Interviewer: The target is a TIGR02281 family clan AA aspartic protease from Alphaproteobacteria, with this sequence: MAVALVGLIALTLFRQRFSHVLESALIWAMLGALLTLGYTYRVELREVADRVLAELIPGYAATRGRAVEIARASSGGFSVAAQVNGARIPMVLDTGASAVVLTQEAAKAAGLPLEVLNYSVNVDTANGRARAAPVTLDRLSIGDITERSVPALVAQGGQLRTSLLGMTFLNRLESWEVRGDKLMMRGYP

The starting minibinder is: DHFFPWPPDRRGNRQYAWRGELYIVDPDGEPYRLDSRSGEPVPISEEERREFLRPVEEDDRRRRQ

In silico complex, binder last:
């Protein structure tokens, strides 16, 4: 009883300020609720944002878990922004390539030891046969898809204009599909 | 003559570089050569199979030690 009386007296003495305090508490509660709703529905909000960004940004890789969607580039192919051993390496989808093939520049950026590479593997190019060195990539990532210990080749200097994303990586995916102007890839958990 | 083994993939396929060509061994142990132009696995002759599987078996023994 005494605590309630003291509380009532305090409320009547400061009622001008009481409505301001209550408004502030309600604002903070509403803000907290909005943040909680935003976090709770973050997946749904991300889906909407991904659709908007896919329309606005060419080459945007929509990511949701281990799934990636890439729009066809104006050049006609699929340019893929990959990370190889942490280095950002642009690649082109090439279903006719048996392996991932890096340029010398990409291999250097990825920290591969170019000086000790053995260019013992033959690859066919538009200008004839080229030599490439077998390497293992510690990590290859595209969006949220990450694959480790990926078989790859490093083309001898001057033999390749851009790095190729070939079948040894694609076969590691749970699924992949080219449908119209979209490349869709899904990695395993 | 250079033999380069890659780690097996999630499905159990193993890939190798040997004598300038790429090879794959499926989970059942059946070897194929990857065609350099198409990337398709093509069957290999019995003689090529015998020669290729020798370093594969040596590599398998080395990894078990």
């Amino acid at each position: 009883m005494a605590v309630a009386l003291v509380g009532l007296i305090a409320l009547t003495l400061f009622r001008q300020r009481f409505s301001h305090v209550l408004e502030s508490a309600l604002i903070w509660a509403m803000l907290g609720a909005l943040l909680t709703l935003g976090y709770t529905y973050r997946v749904e909000l991300r889906e909407v944002a991904d659709r908007v960004l896919a329309e606005l940004i060419p080459g945007y890789a929509a990511t949701r878990g281990r799934a990636v969607e890439i729009a066809r580039a104006s050049s006609g192919g699929f340019s893929v922004a990959a990370q190889v051993n942490g280095a950002r390496i642009p690649m082109v989808l090439d279903t006719g390539a048996s392996a991932v093939v890096l340029t010398q520049e990409a291999a250097k950026a990825a920290g591969l030891p170019l000086e000790v590479l053995n260019y013992s593997v033959n690859v066919d190019t538009a200008n004839g046969r080229a030599r490439a060195a077998p390497v293992t990539l510690d990590r290859l990532s595209i969006g949220d898809i990450t694959e480790r210990s990926v078989p790859a080749l490093v083309a001898q200097g001057g033999q390749l204009r851009t790095s190729l994303l070939g079948m040894t990586f694609l076969n590691r995916l749970e699924s992949w599909e080219v449908r119209g102007d979209k490349l869709m890839m899904r990695g395993y958990p | 003559d250079h033999f380069f083994p890659w780690p097996p993939d999630r499905r159990g396929n193993r890939q190798y570089a040997w004598r300038g060509e790429l090879y794959i061994v499926d989970p059942d142990g059946e070897p194929y050569r990857l065609d350099s132009r198409s990337g398709e696995p093509v069957p290999i002759s019995e003689e090529e199979r015998r020669e290729f599987l020798r370093p594969v078996e040596e590599d398998d023994r080395r990894r078990r030690q």

Designer: Every structure and outcome here is a computed prediction, untested by experiment.

Interviewer: Round one makes Trp6Val and Glu21Ser in the binder's strands. Trp6 lies against target Pro134, Val135, Thr136, Pro151 and Leu153 and hydrogen-bonds to Val135's backbone, while Glu21 has no steady partner. What happens?

Designer: The variant is predicted to bind far more weakly than the starting design, our reference, and has no reliable pose. Valine is probably too small to cover that patch, though the changes aren't separated.

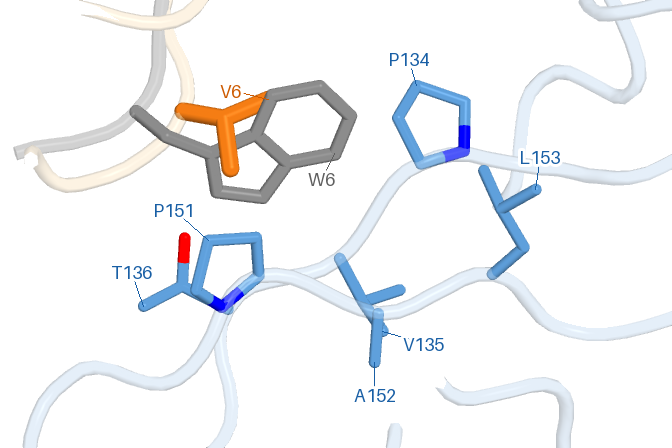
Trp6Val overlaid on the reference pose near target Pro134, Val135 and Pro151, with the old side chain gray, the new orange and target residues blue. Throughout, dashed lines are the polar contacts of just the one model drawn; some don't hold up in repeat predictions, and the text doesn't count them.

Interviewer: Next come Arg10Trp, Arg11Phe, Gln15His and Ser36Trp. On the target, loop residue Arg10 salt-bridges Glu147 and contacts Arg172 and Tyr188, while Arg11 grazes Asn171, Leu173 and Tyr188. Strand residue Gln15 touches target Pro151, and loop residue Ser36 hydrogen-bonds to target Asp124.

Designer: This underperforms badly in silico, with no dependable placement. Large aromatics may be poor substitutes at these polar contacts.

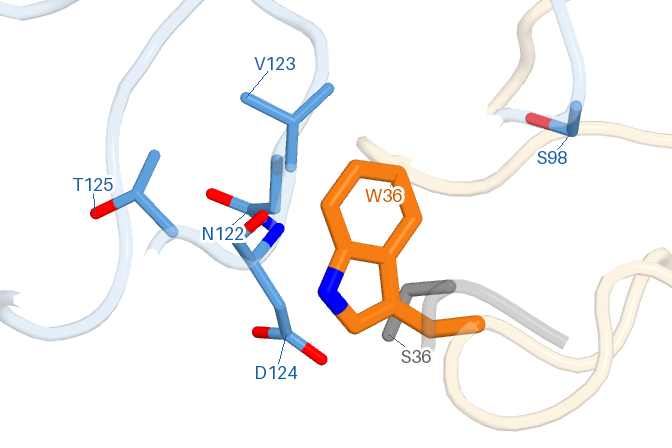
Ser36Trp overlaid on the reference pose near target Asn122 and Asp124.

Interviewer: What about Phe4Leu with Ser36Leu? Phe4, in the first strand, rests on target Pro134 and Val135, and Ser36 bonds to target Asp124.

Designer: Predicted binding falls sharply, and the pose is uncertain. Leucine offers neither a flat ring nor a hydroxyl, and either loss could matter.

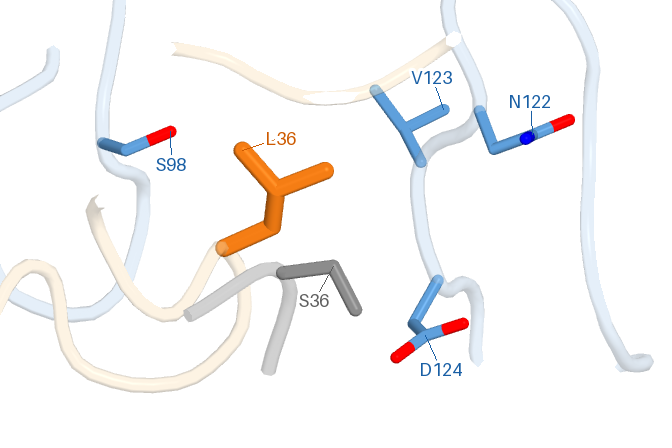
Ser36Leu overlaid on the reference pose near target Asp124.

Interviewer: And Arg10Ile with Ala17Ser? Arg10 holds the salt bridge to target Glu147, and Ala17, in the second strand, touches target Pro134.

Designer: The pair is predicted to diminish binding. Ile10 keeps only target Tyr188, losing the bridge and the bond to Arg172's backbone, while Ser17 just brushes target Val121 and Pro134. The missing charge is a plausible cause.

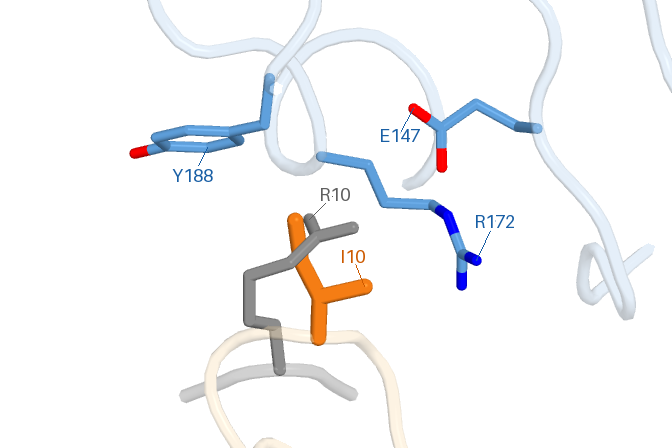
Arg10Ile beside target Glu147, Arg172 and Tyr188.

Interviewer: Now four loop changes: Pro7Val, Gly20Phe, Ser36Asn and Arg37Ser. Pro7 touches target Thr136 and Ser149, Gly20 shares a backbone hydrogen bond with target Asn122, and Ser36 and Arg37 meet target Asp124.

Designer: They are predicted to destabilize the complex severely, and no trustworthy pose emerges. Replacing proline and glycine may reshape the loops, but no single change can be blamed.

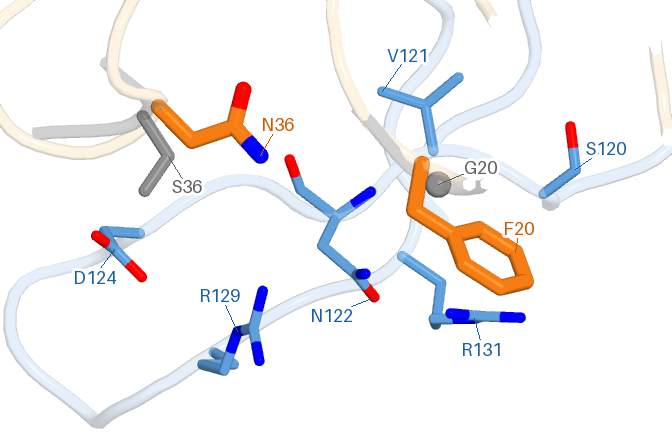
Gly20Phe and Ser36Asn overlaid on the reference pose near target Asn122 and Asp124.

Interviewer: Suppose Phe4Leu comes with Gly20His, altering the ring against target Pro134 and the residue bonded to target Asn122?

Designer: That is expected to bind much more weakly, without a settled pose. Glycine may suit this tight turn, although Phe4Leu also appeared in an earlier steep decline.

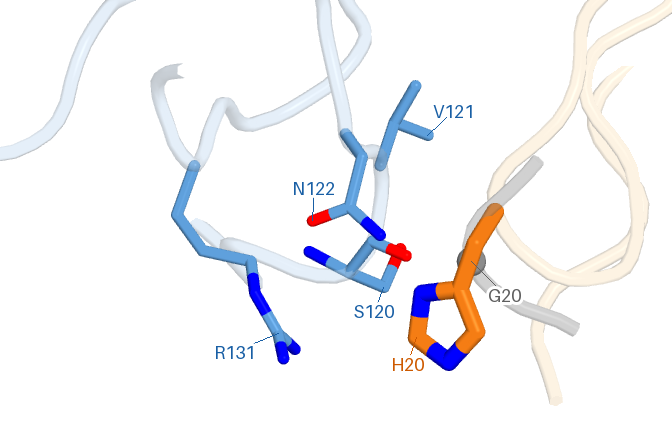
Gly20His beside target Val121, Asn122 and Arg131.

Interviewer: How do Phe4Met and Arg37Gln fare? Phe4 covers target Pro134 and Val135, and Arg37 leans on target Asp124.

Designer: They underperform by a wide margin in silico. Both new residues keep those contacts, but binder His2 loses target Ser120, Trp6 loses target Leu153, and Arg10 loses its bond to target Arg172. The binder may sit differently, though these losses don't clearly explain so large a drop.

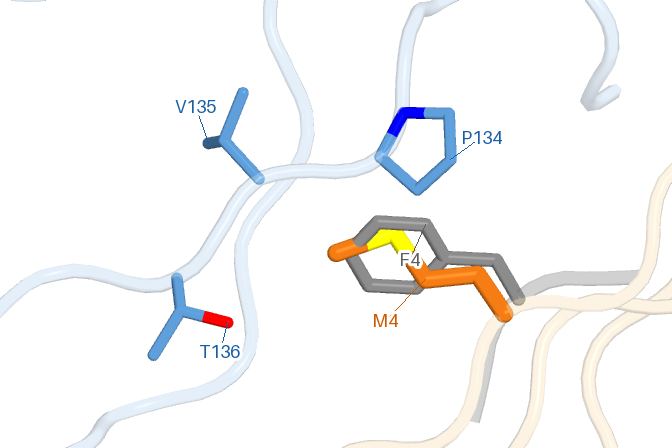
Phe4Met beside target Pro134, Val135 and Thr136.

Interviewer: Then Arg11Lys and Gln15Tyr. Arg11 only skims target Asn171, Leu173 and Tyr188, and Gln15 touches target Pro151.

Designer: Together they are predicted to boost binding, so both enter the reference. Lys11 hydrogen-bonds to the backbone of target Asn171 and Leu173 and lies against Tyr188. Tyr15 keeps target Pro151 and adds Thr168. Lysine's compact amine probably suits the backbone carbonyls, while the ring covers more surface; either or both could be responsible.

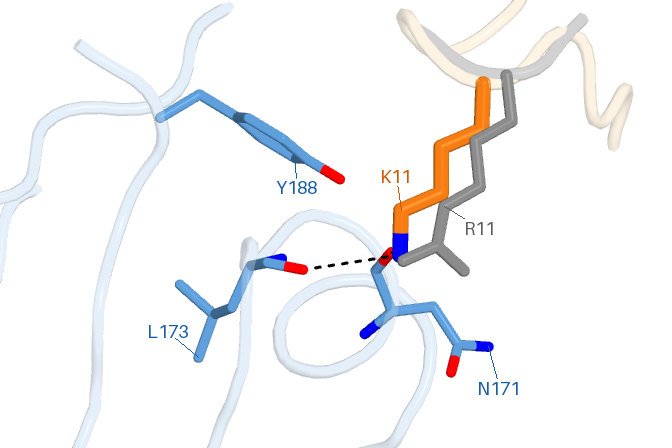
Arg11Lys beside target Asn171, Leu173 and Tyr188.

Interviewer: Consider Trp6Tyr, Asp9Ala, Lys11His and Leu22Ala. Trp6 covers its patch and now also hydrogen-bonds to target Thr136, while Lys11 makes those backbone bonds. Loop residue Asp9 touches target Arg172, and Leu22, in the third strand, touches target Val121 and Leu153.

Designer: Modelled binding is greatly diminished, with no credible pose. Trimming Trp6 and Leu22 probably sacrifices hydrophobic contact, and histidine may lack lysine's reach.

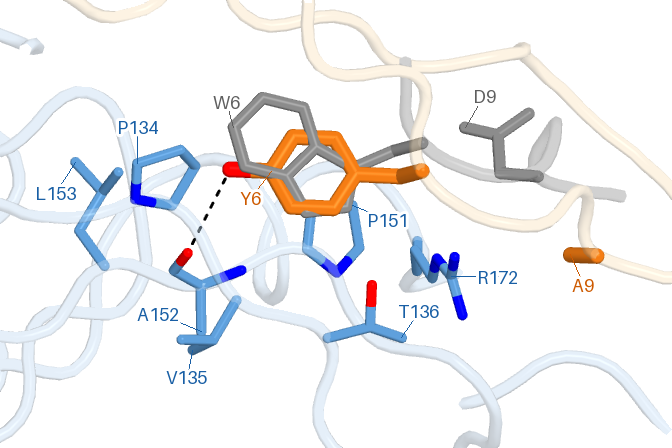
Trp6Tyr and Asp9Ala beside target Pro134, Pro151 and Arg172.

Interviewer: What of Phe4Glu and Tyr15Phe? Phe4 meets target Pro134 and Val135, and Tyr15 meets target Pro151 and Thr168.

Designer: The complex is predicted to be strongly destabilized, and its arrangement is unclear. A charge against that nonpolar patch is likely costly, though tyrosine's lost hydroxyl could also count.

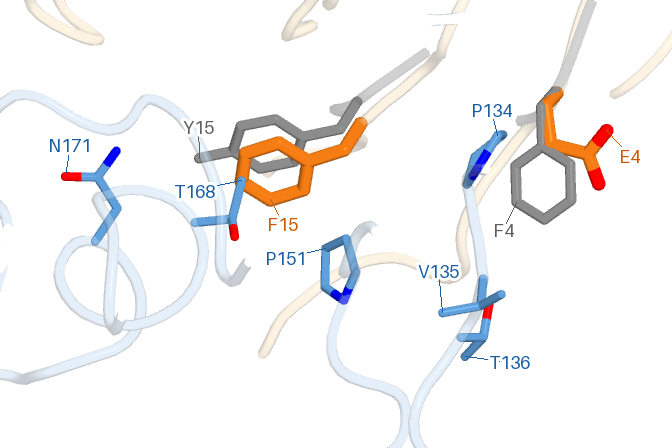
Tyr15Phe and Phe4Glu beside target Pro134, Pro151, Thr168 and Asn171.

Interviewer: Next are His2Gln, Pro27Ala, Leu34Met and Pro55Val. Loop residue His2 hydrogen-bonds to target Asn118 and touches Ser120, and Leu34, in the fourth strand, touches target Ser98. The prolines, in a loop and the helix, have no steady target contact.

Designer: This set outperforms the reference in silico and replaces it. Gln2 keeps the bond and both partners, Met34 keeps target Ser98, and Ala27 and Val55 stay off the interface. Binder Leu22 gains target Ser98, while Trp6 loses target Leu153. The contacts hardly explain the gain; removing a proline might steady the helix.

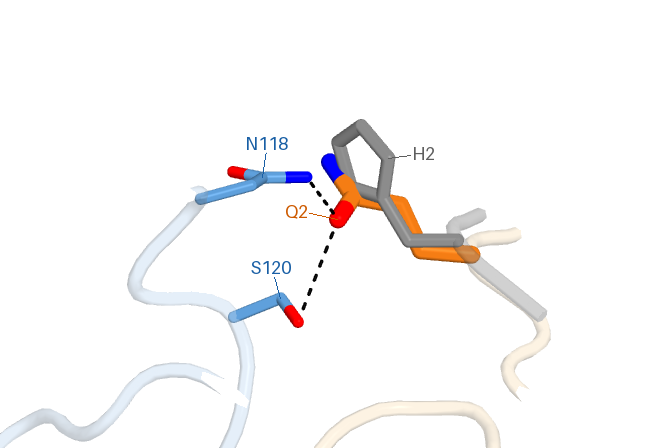
His2Gln beside target Asn118 and Ser120.

Interviewer: And Arg10Leu with Lys11Tyr? Arg10 pairs with target Glu147, Lys11 bonds to the backbone of target Asn171 and Leu173, and both touch target Tyr188.

Designer: Much weaker binding is predicted. Leu10 has no lasting contact, and Tyr11 keeps only target Tyr188. Binder Trp6 regains target Leu153, but Ala17 loses target Pro134. Removing both positive charges probably unfastens this loop.

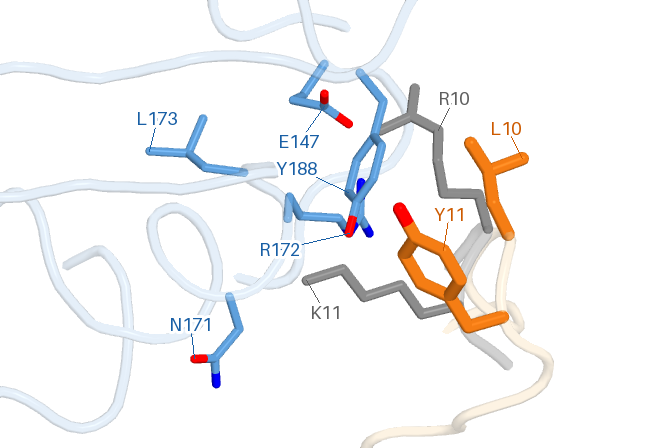
Lys11Tyr and Arg10Leu beside target Glu147, Asn171, Leu173 and Tyr188.

Interviewer: Take Arg10Gln, Ala17Glu, Met34Phe and Asp35Asn. Arg10 bridges to target Glu147, Ala17 touches target Pro134, Met34 rests on target Ser98, and its strand neighbour Asp35 grazes it.

Designer: The variant falls far below the reference in silico and finds no convincing pose. Glutamine cannot form the salt bridge, and the larger residues at 17 and 34 may crowd the interface.

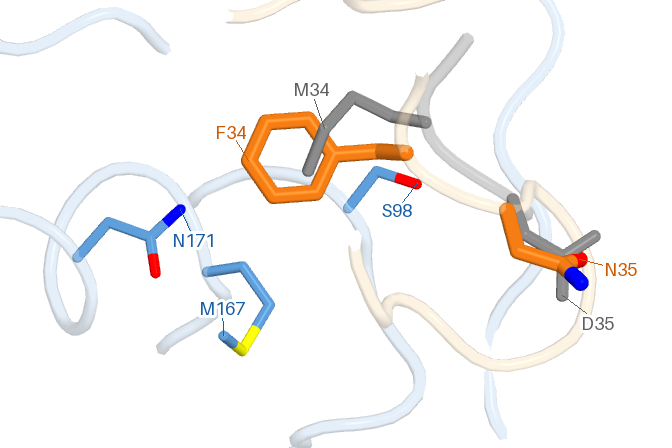
Met34Phe and Asp35Asn beside target Ser98, Met167 and Asn171.

Interviewer: What about Asp9Asn, Lys11Glu, Glu21Asn and Asp35His? Asp9 touches target Arg172, Lys11 bonds to the target's backbone, Glu21 now salt-bridges target Arg129, and Asp35 skims target Ser98.

Designer: These are predicted to bind more weakly. Asn9 and His35 keep the old contacts, but Asn21 loses the bridge and Glu11 merely brushes target Tyr188. Binder Gln2 also loses target Ser120, and Leu22 target Ser98. A carboxylate cannot donate hydrogen bonds to carbonyls, which likely contributes.

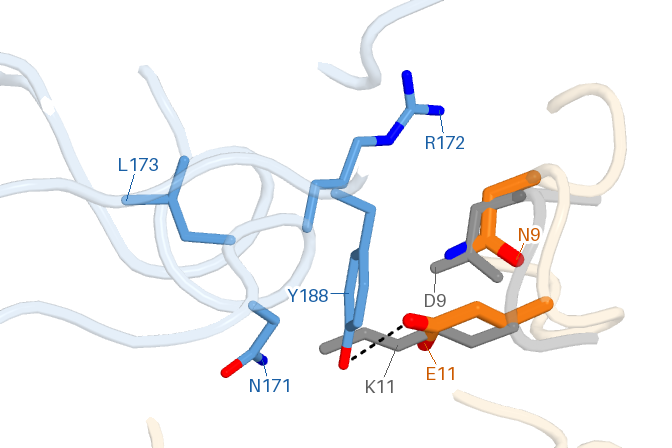
Lys11Glu and Asp9Asn beside target Asn171, Arg172, Leu173 and Tyr188.

Interviewer: Then Asp1Glu at the N-terminus and Glu40Ala in the fifth strand, where neither old residue steadily touches the target?

Designer: Predicted binding is essentially unchanged, and the reference stays. Glu1 grazes target Ser120, and Ala40 has no steady partner. The same Gln2 and Leu22 contacts disappear as in the previous round, suggesting they matter little.

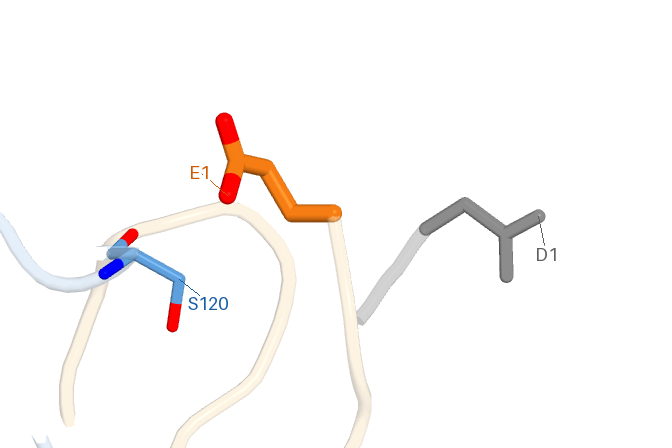
Asp1Glu beside target Ser120.

Interviewer: Now Phe4Met, Arg10Glu, Gly20Lys and Asp35Arg. The old residues respectively touch target Pro134, pair with Glu147, bond to Asn122 and graze Ser98.

Designer: They are predicted to diminish binding drastically, leaving the pose unresolved. Glu10 would face the like-charged target Glu147, one of several possible causes.

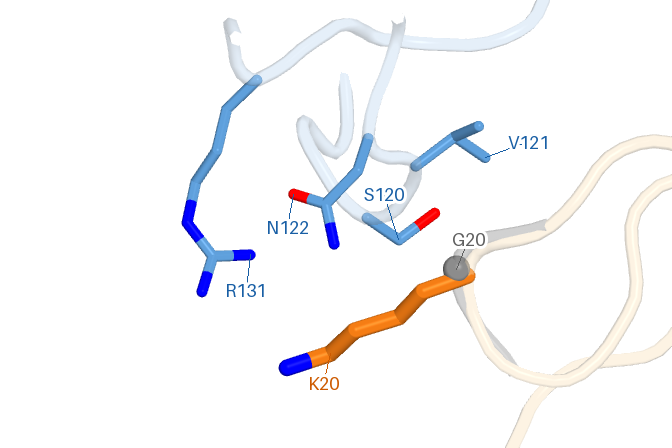
Gly20Lys beside target Asn122 and Arg131.

Interviewer: How about Gln2Leu, Phe4Tyr, Trp6Phe and Glu21Pro? Gln2 bonds to target Asn118, Phe4 touches target Pro134, Trp6 bonds to target Val135 and Thr136, and Glu21 pairs with target Arg129.

Designer: The combination underperforms heavily in silico. Leu2 and Phe6 still pack against the target but lose their hydrogen bonds, Pro21 loses the bridge, and binder Leu22 leaves target Leu153. Tyr4 gains a bond to target Thr136, and Pro7 and Arg37 pick up target Thr136 and Asp124, apparently without compensating. Phenylalanine lacks tryptophan's ring NH, and proline may distort the strand.

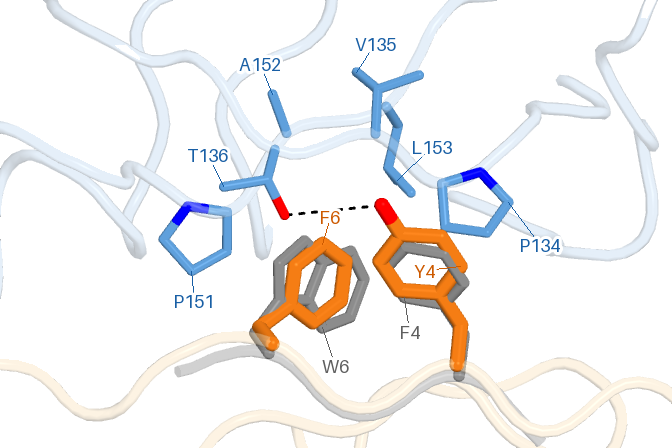
Trp6Phe and Phe4Tyr beside target Pro134, Val135, Thr136 and Pro151.

Interviewer: And Gly20Lys with Arg37Ile? Gly20 bonds to target Asn122's backbone, while Arg37 lightly touches target Gly96 and Asp124.

Designer: The pair is predicted to destabilize the complex. Lys20 preserves the backbone bond but brings a positive charge near target Arg131, so repulsion may contribute. Ile37 just brushes target Gly96.

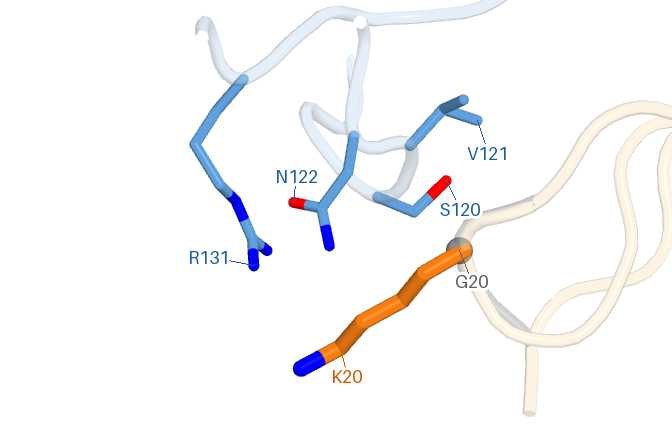
Gly20Lys beside target Val121, Asn122 and Arg131.

Interviewer: Which design comes out best?

Designer: The one carrying His2Gln, Arg11Lys, Gln15Tyr, Pro27Ala, Leu34Met and Pro55Val. It is predicted to bind more tightly than the starting design, with a confidently modelled interface. Its sequence is: DQFFPWPPDRKGNRYYAWRGELYIVDADGEPYRMDSRSGEPVPISEEERREFLRVVEEDDRRRRQ

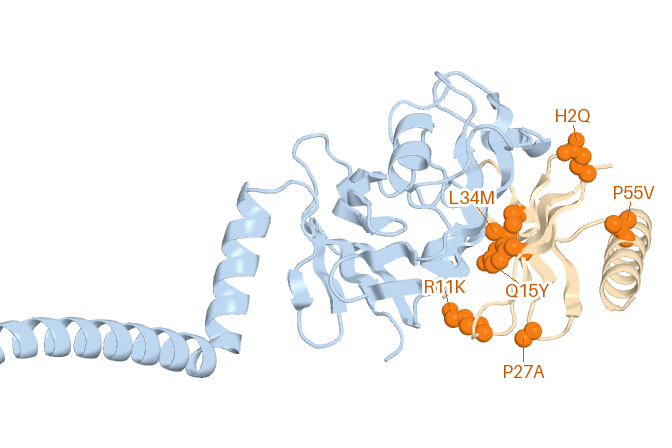
The whole final complex, with the target pale blue, the binder pale orange and side chains differing from the start as orange spheres.

Interviewer: So what does this target want?

Designer: Every round combines changes, so individual preferences are inferences. The predictions favor Phe4, Trp6 and a small Ala17 around target Pro134, with tryptophan also hydrogen-bonding to Val135 and Thr136. Binder Tyr15 covers target Pro151 and Thr168 and bonds to Asn171, while Leu22 supplies hydrophobic contact with target Val121 and Leu153.

They also favor matched polar groups: Arg10 for target Glu147, Lys11 for the backbone of target Asn171 and Leu173, Glu21 for target Arg129, Gln2 for target Asn118, and a small Ser36 for target Asp124. Binder Gly20 and Gly39 make backbone bonds to target Asn122 and Gly96.

They disfavor shrinking the aromatics at binder positions 4 and 6, removing the positive charges at 10 and 11, adding bulk at 20 or 36, and placing a positive charge near target Arg131.